Reading a series of antibody mutants against a MarR family regulator

The starting design is an antibody Fv whose heavy chain (HC) and light chain (LC) loops rest on a largely helical surface of a bacterial transcriptional regulator of the MarR family. Every structure and binding outcome here is a computational prediction, and none comes from an assay. Residues are numbered sequentially along each chain, not by an antibody scheme.

Target sequence: MDIDYDTGYFVTRTARAFMRVAEAQLRPLGLGVAHIPVLVCLAEEGALTQTEIAQRTHVEQPTAAALLQRMDRAGLIERSPDPRDRRATRIRLSARAEKLLPRALELLGQSNDEATAGLSSKEIETLHGLLRRALANLAAMTDEQS

Starting design: VH: QVQLQESGPGLVKPSETLSLTCTVSGFYIGIFDLHWVRQAPGKGLEWLGVISGSGRTFYNTPFTSRLTISVDTSKNQFSLKLSSVTAADTAVYYCARASFYTLEHWGQGTLVTVSS VL: EIVLTQSPDFQSVTPKEKVTITCRASQEVANYLHWYQQKPDQSPKLLIKHASQLLSGIPSRFSGSGSGTDFTLTINSLEAEDAATYYCQQYLMAPWTFGQGTKLEIK

Computed backbone of the complex, before any changes:
Amino acid sequence: MDIDYDTGYFVTRTARAFMRVAEAQLRPLGLGVAHIPVLVCLAEEGALTQTEIAQRTHVEQPTAAALLQRMDRAGLIERSPDPRDRRATRIRLSARAEKLLPRALELLGQSNDEATAGLSSKEIETLHGLLRRALANLAAMTDEQS
Amino acid sequence: QVQLQESGPGLVKPSETLSLTCTVSGFYIGIFDLHWVRQAPGKGLEWLGVISGSGRTFYNTPFTSRLTISVDTSKNQFSLKLSSVTAADTAVYYCARASFYTLEHWGQGTLVTVSS
Amino acid sequence: EIVLTQSPDFQSVTPKEKVTITCRASQEVANYLHWYQQKPDQSPKLLIKHASQLLSGIPSRFSGSGSGTDFTLTINSLEAEDAATYYCQQYLMAPWTFGQGTKLEIK
């Protein structure tokens, strides 16, 4: 199979390679790649509802719910009643997750630097801008724009 | 608590190097990008550049020959050096941390005056 | 470089008025645009991210809209404390750029 000029093919292959490396780096910590956006989001914001987490991490509600349930069972998050709305639950990092997150992010940063070795700062910023434009176009093509 | 604090000399002579430090706390410096932004008196905000916790930088075009941004993760410090300064470089200098591509956390800013 | 042009540069406003500030980008930036508020002698404060997402703790009288090249910040019923300078900022790609600012003063 030779799809030399298919942007979607190369982006997908690159993403899968990044994820394989990241999963291997995170496994000794008891973490997975899917945990990271949620952990970072909670570390930055303190406590959030499931809806706020889904919005900030750009995932659909059922996906966010399933992930948070798995993270709860893994001892990575804690739930409490929302003081602003007693019908809602707020989610925050557990003490275990707070201790693990700095090391996890260090490992991912090292892997990212190795994967982009030899690229200039301008090339990296151009790549980020091009990917952001593509993401915006893809978001406009899905139900997320409705 | 995420906190950022700029420090350095408030007065710098023309043609010399402006040198500032941003001391950070409440987050692990090695995985977040730090930005420098300045504001001349009575003027708007001007983005200077960014550094990752690993030391990767991008400088705004007018500053590529004069600006150096660096990080020391062991000290939780970022540094800014701007060489060959003139009166046009008089400004309040801010450090700010990006979170999900937003500058939510800013230092209080430090005024640097370039004058003989 | 992506240039952001705000309008107006300055507006004198009476409390409880509706205020509209616009930001126009020199090229397409999708929704990669933020709004900041800056009061005298203070650091900028993020109000709205990603064109329309109001930050927690920001009063609901603030709202953002637009995409592509044309963006709007709205203050539905101005409070005296909203007297400040407002900036838009694009983050589609570096160099990140700010609009020139819009200063709101109370009457």

In HC CDR1, Y28 and I31 lie against target P102 and L105, while HC CDR2 reaches target D113 and the stretch from S121 to E125. HC CDR3 meets target V40, C41, E44 and R132. The LC loops follow the target helix that carries E125, G129, R132 and R133. Each mutant is built on the current lead, initially this design, and ranked against it.

The first mutant is HC Y28R + T57S. Y28 rests on target P102, and T57 makes a backbone hydrogen bond to target S121. The pair seems to leave predicted affinity intact. HC R28 forms a salt bridge and a hydrogen bond with target E98, but HC S57 holds no steady contact, and HC R97 loses its salt bridge to target E44. Gains and losses may cancel, and neither mutation is kept.

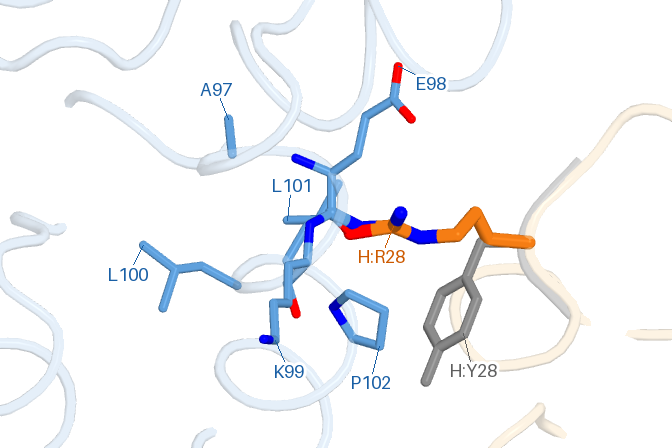
HC Y28R near target E98 and P102, with the old binder laid onto the new pose, the old side chain gray, the new one orange and target residues blue. The close-ups each come from a single predicted structure, whose polar contacts are dashed; the discussion ignores those that don't recur across predictions.

LC A30L enlarges a CDR1 alanine that only grazes target A136. With this mutation, the modelled complex appears far less stable than the current lead. No reliable pose emerges, so contacts cannot explain the drop, though the site may lack room for leucine.

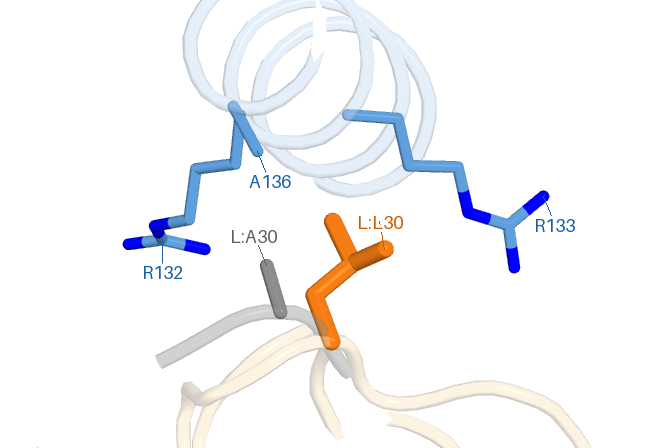
LC A30L beside target R132, R133 and A136.

LC L92D puts an acid in CDR3, where leucine lies against target R133 and makes a backbone hydrogen bond to target R132. The computed outcome is strongly negative for binding. The mutant cannot be placed with confidence. Although aspartate looks like a natural partner for arginines, the position may need a nonpolar surface against their long aliphatic stems.

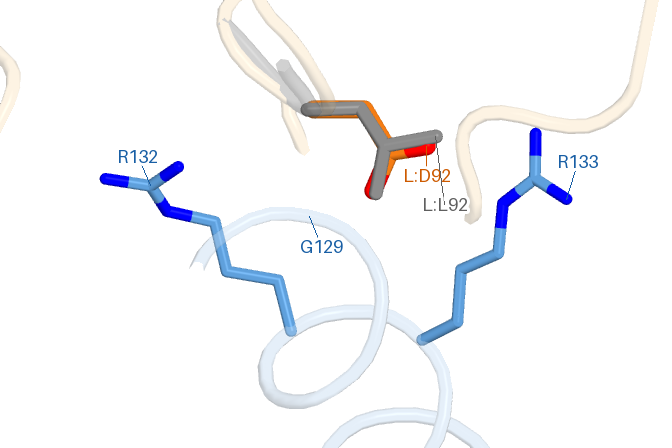
LC L92D laid onto the earlier design's pose, with target G129, R132 and R133.

HC F100L + LC L92F changes both CDR3 loops, shrinking the side chain that covers target V40 and C41 and enlarging the one against target R133. There is reason to expect much weaker binding from this pair. Its pose is uncertain, and this mutant alone cannot assign the loss to either mutation.

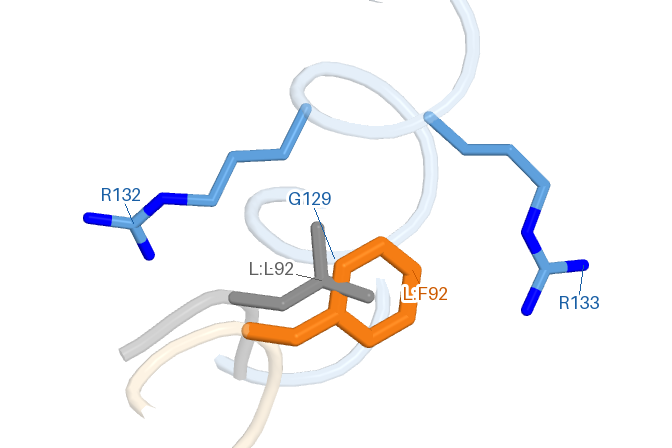
LC L92F near target G129, R132 and R133.

HC F58S + F100V removes two aromatic rings, the first lying across target S121, K122 and E125, the second on target V40 and C41. This variant's predicted affinity is far lower than the current lead's. No dependable structure is available. Loss of buried nonpolar surface is a plausible cause, at either position or both.

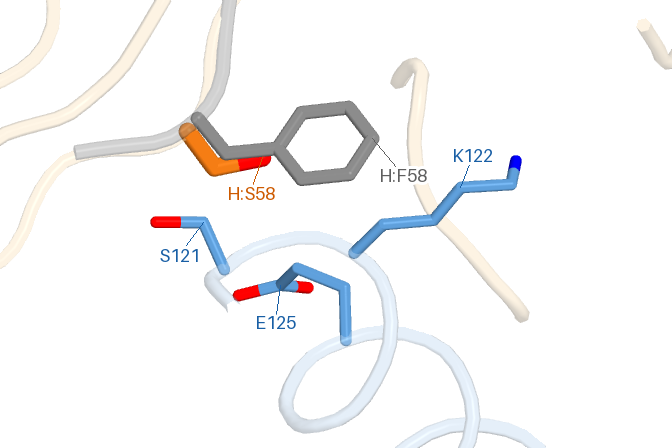
HC F58S laid onto the earlier design's pose, with target S121, K122 and E125.

HC T57Y places a large ring at the CDR2 position that makes a backbone hydrogen bond to target S121. Modelled affinity seems unaffected, and the mutation is not kept. Tyrosine makes the same bond and adds no other contact, suggesting that the side chain contributes little here.

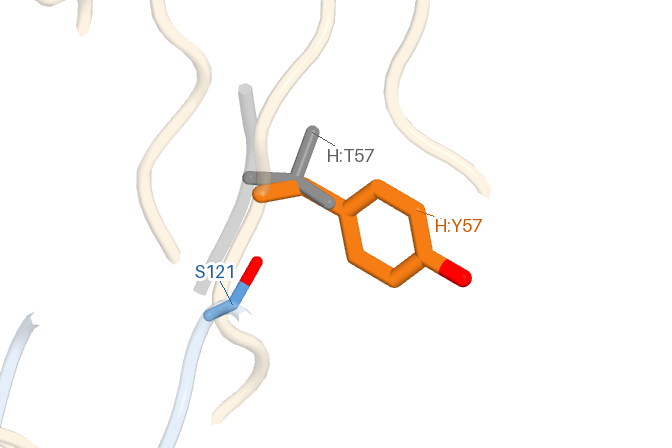
HC T57Y beside target S121.

HC I31L moves the branch point of a side chain that leans on target L105. The predicted complex appears about as stable as the current lead, which stays in place. Leucine touches both target L105 and V40, and LC E28 gains a backbone hydrogen bond to target R133, while HC F58 leaves target K122. This nonpolar patch apparently accepts either isomer.

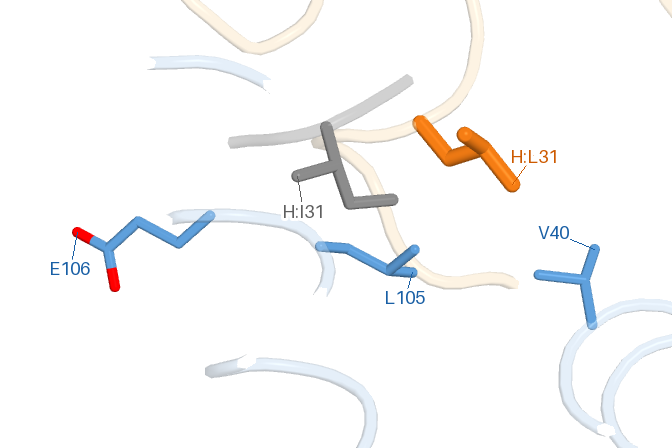
HC I31L with target V40, L105 and E106.

LC M93L replaces a flexible methionine lying over target G129. The computed outcome is flat for binding, so methionine stays. Leucine only brushes the helix, and HC Y28, F58 and Y101 each give up some packing. The contacts do not explain why these losses cost so little.

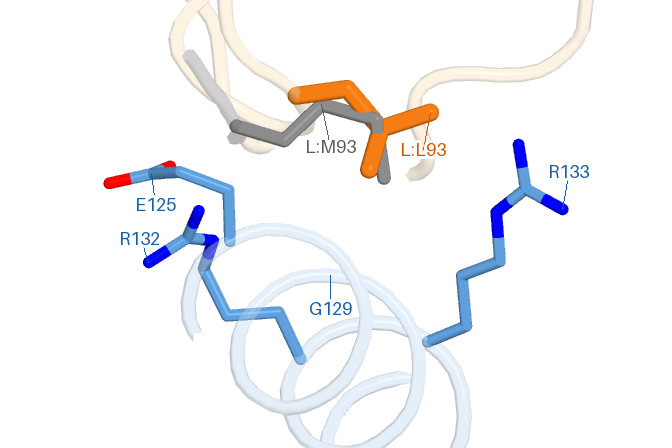
LC M93L with target E125, G129, R132 and R133.

LC L92F now comes alone, replacing the leucine that contacts target R132 and R133. Binding is expected to be much weaker. The pose is again unresolved. This mutation could by itself account for the drop with HC F100L + LC L92F, leaving the effect of F100L unknown. Since both a small acid and a large ring fare badly, LC position 92 probably depends on leucine's shape as well as its hydrophobicity.

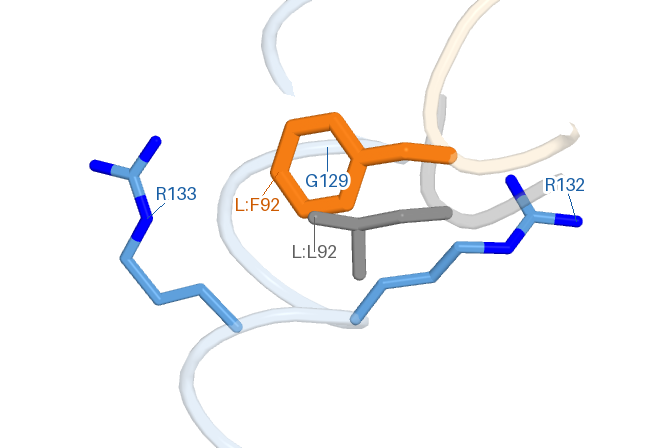
LC L92F beside target G129, R132 and R133.

LC A94K puts a long, basic side chain where alanine sits against target E125. This variant has higher predicted affinity and becomes the current lead. Lysine keeps the packing and adds a salt bridge and a backbone hydrogen bond to E125, a charge match that likely drives the gain. The pose also shifts: HC Y28 moves from target P102 to E98, HC I31 reaches target L101, and HC T57 and F58 let go of target S121.

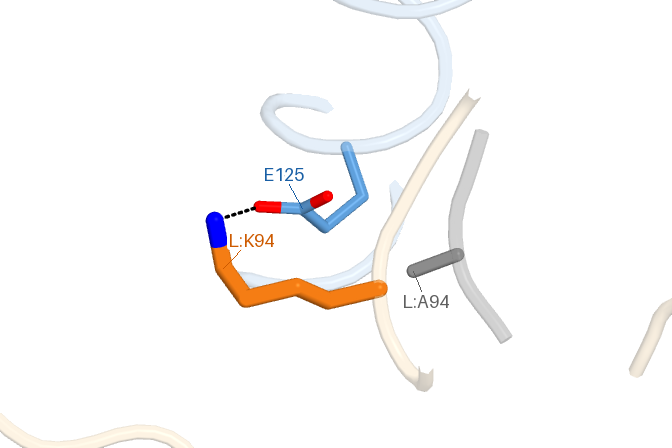
LC A94K beside target E125.

HC F100D + Y101E exchanges two CDR3 aromatics for acids. In the current lead, F100 no longer has a steady target contact, and Y101 lies against target R132. The pair seems to enhance predicted affinity and is carried forward with LC A94K. HC E101 forms a salt bridge with target R132, HC D100 skims target E44, and HC Y28 returns to target P102. The salt bridge is an appealing explanation, but neither mutation is tested alone.

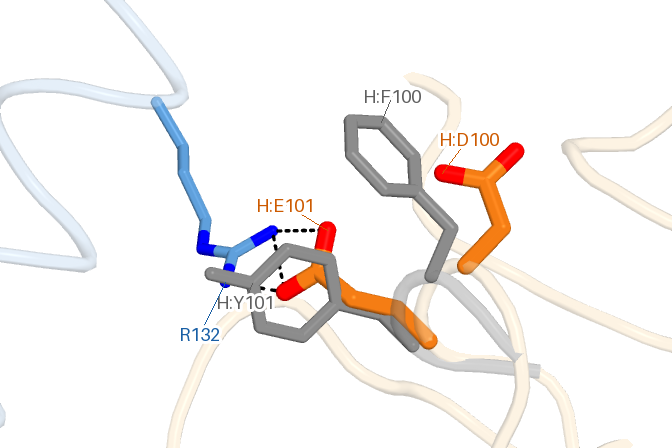
HC F100D + Y101E near target R132.

HC F32L trims a CDR1 ring that rests on target E44. The modelled complex appears as stable as the current lead, and phenylalanine is retained. Leucine covers the same glutamate, and neighbouring HC I31 picks up target A43 and L101, so an aromatic ring seems unnecessary for this contact.

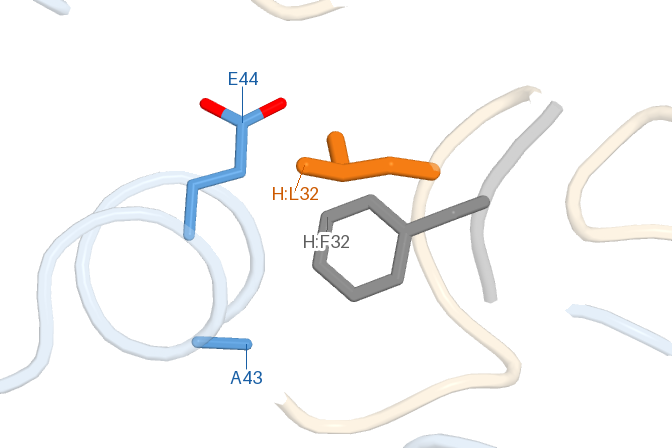
HC F32L with target A43 and E44.

HC E101F + LC Y32F alters two partners of target R132. The glutamate pairs with its charge, while the tyrosine lies along it and hydrogen bonds to its backbone. The computed outcome is strongly negative for binding. HC F101 makes only glancing contact, and LC F32 keeps the packing but lacks the hydroxyl for the hydrogen bond. Target R132 probably needs polar partners, although the two losses cannot be weighed separately.

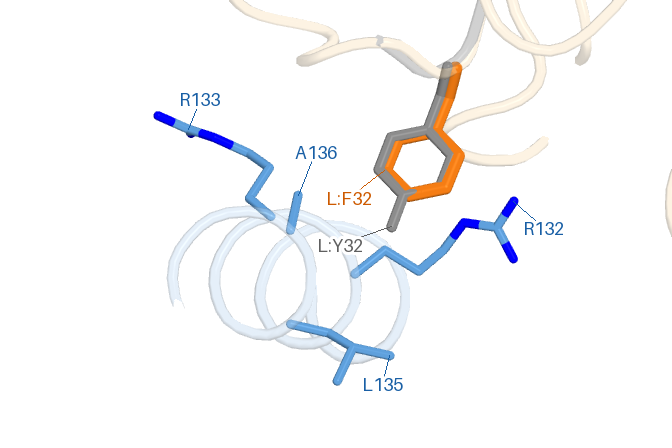
LC Y32F with target R132, R133, L135 and A136.

HC E104R reverses the charge of a CDR3 residue that has no consistent contact with the target. There is reason to expect stronger binding, and the mutation joins the current lead. Arginine forms a salt bridge with target E45, while HC R97 and D100 gain hydrogen bonds to target E44. Replacing an acid with a long base near two target glutamates may both ease repulsion and add attraction.

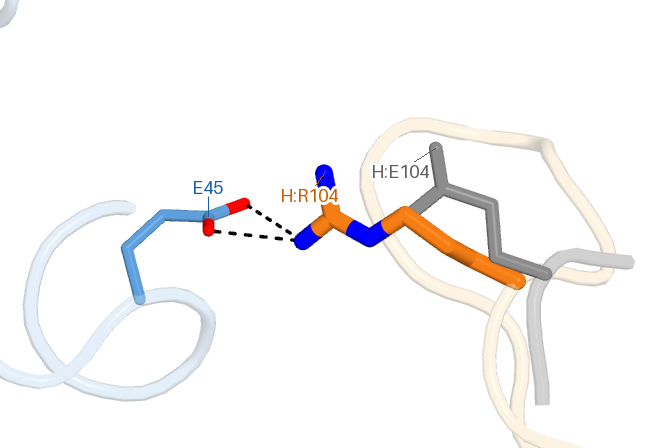
HC E104R beside target E45.

HC S99R introduces another arginine nearby, replacing a serine that hydrogen bonds to target E45. This variant's predicted affinity is far lower than the current lead's. The arginine pairs with target E45 and lies against E44, but it also approaches the positive charge of target R56. HC R97 and D100 lose their hydrogen bonds to target E44, and D100 loses its packing on target R56. Repulsion and crowding likely outweigh the new salt bridge.

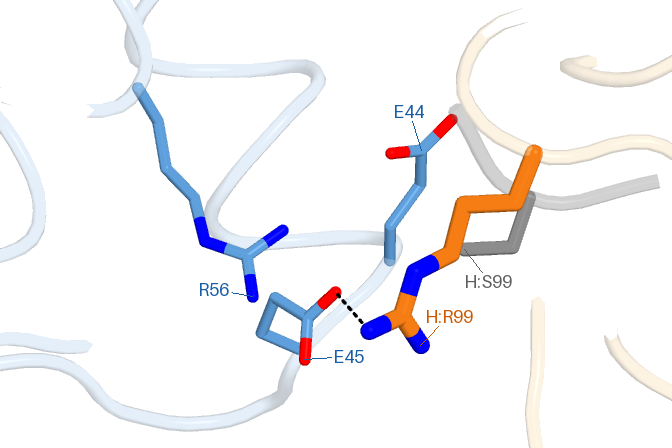
HC S99R with target E44, E45 and R56.

The best design in the series carries HC F100D + Y101E + E104R and LC A94K. It ranks far above the starting design in predicted binding, and its interface is modelled with confidence.

Final design: VH: QVQLQESGPGLVKPSETLSLTCTVSGFYIGIFDLHWVRQAPGKGLEWLGVISGSGRTFYNTPFTSRLTISVDTSKNQFSLKLSSVTAADTAVYYCARASDETLRHWGQGTLVTVSS VL: EIVLTQSPDFQSVTPKEKVTITCRASQEVANYLHWYQQKPDQSPKLLIKHASQLLSGIPSRFSGSGSGTDFTLTINSLEAEDAATYYCQQYLMKPWTFGQGTKLEIK

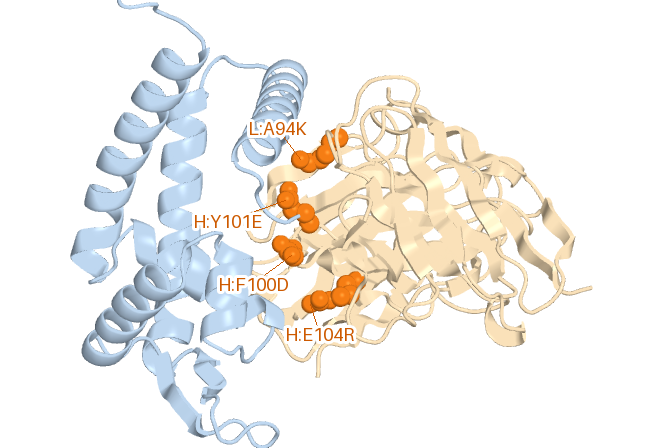
The whole final complex, with the target pale blue, the binder pale orange and the side chains that differ from the start as orange spheres.

Against this target, the predictions favor charges matched to individual residues: lysine at LC 94 for target E125, arginine at HC 104 for target E45, and acids at HC 100 and 101. Those acids, evaluated only together, form salt bridges with target R56 and R132 respectively in the final model. Around target R132 and R133, the predictions also favor leucine at LC 92 and keeping LC Y32 alongside HC E101. Packing from HC Y28, I31, F32 and F58 and LC M93 supports these contacts, with leucine tolerated at HC 31, HC 32 and LC 93.

The changes to avoid, by the same predictions, are a bulky leucine at LC 30, aspartate or phenylalanine at LC 92, and stripping the polar groups from HC 101 and LC 32 together. Shrinking HC F58 and F100 together is also disfavored in the starting design. At HC 99, a small polar serine is preferred to arginine, probably because the target's acidic E44 and E45 have the basic R56 close by.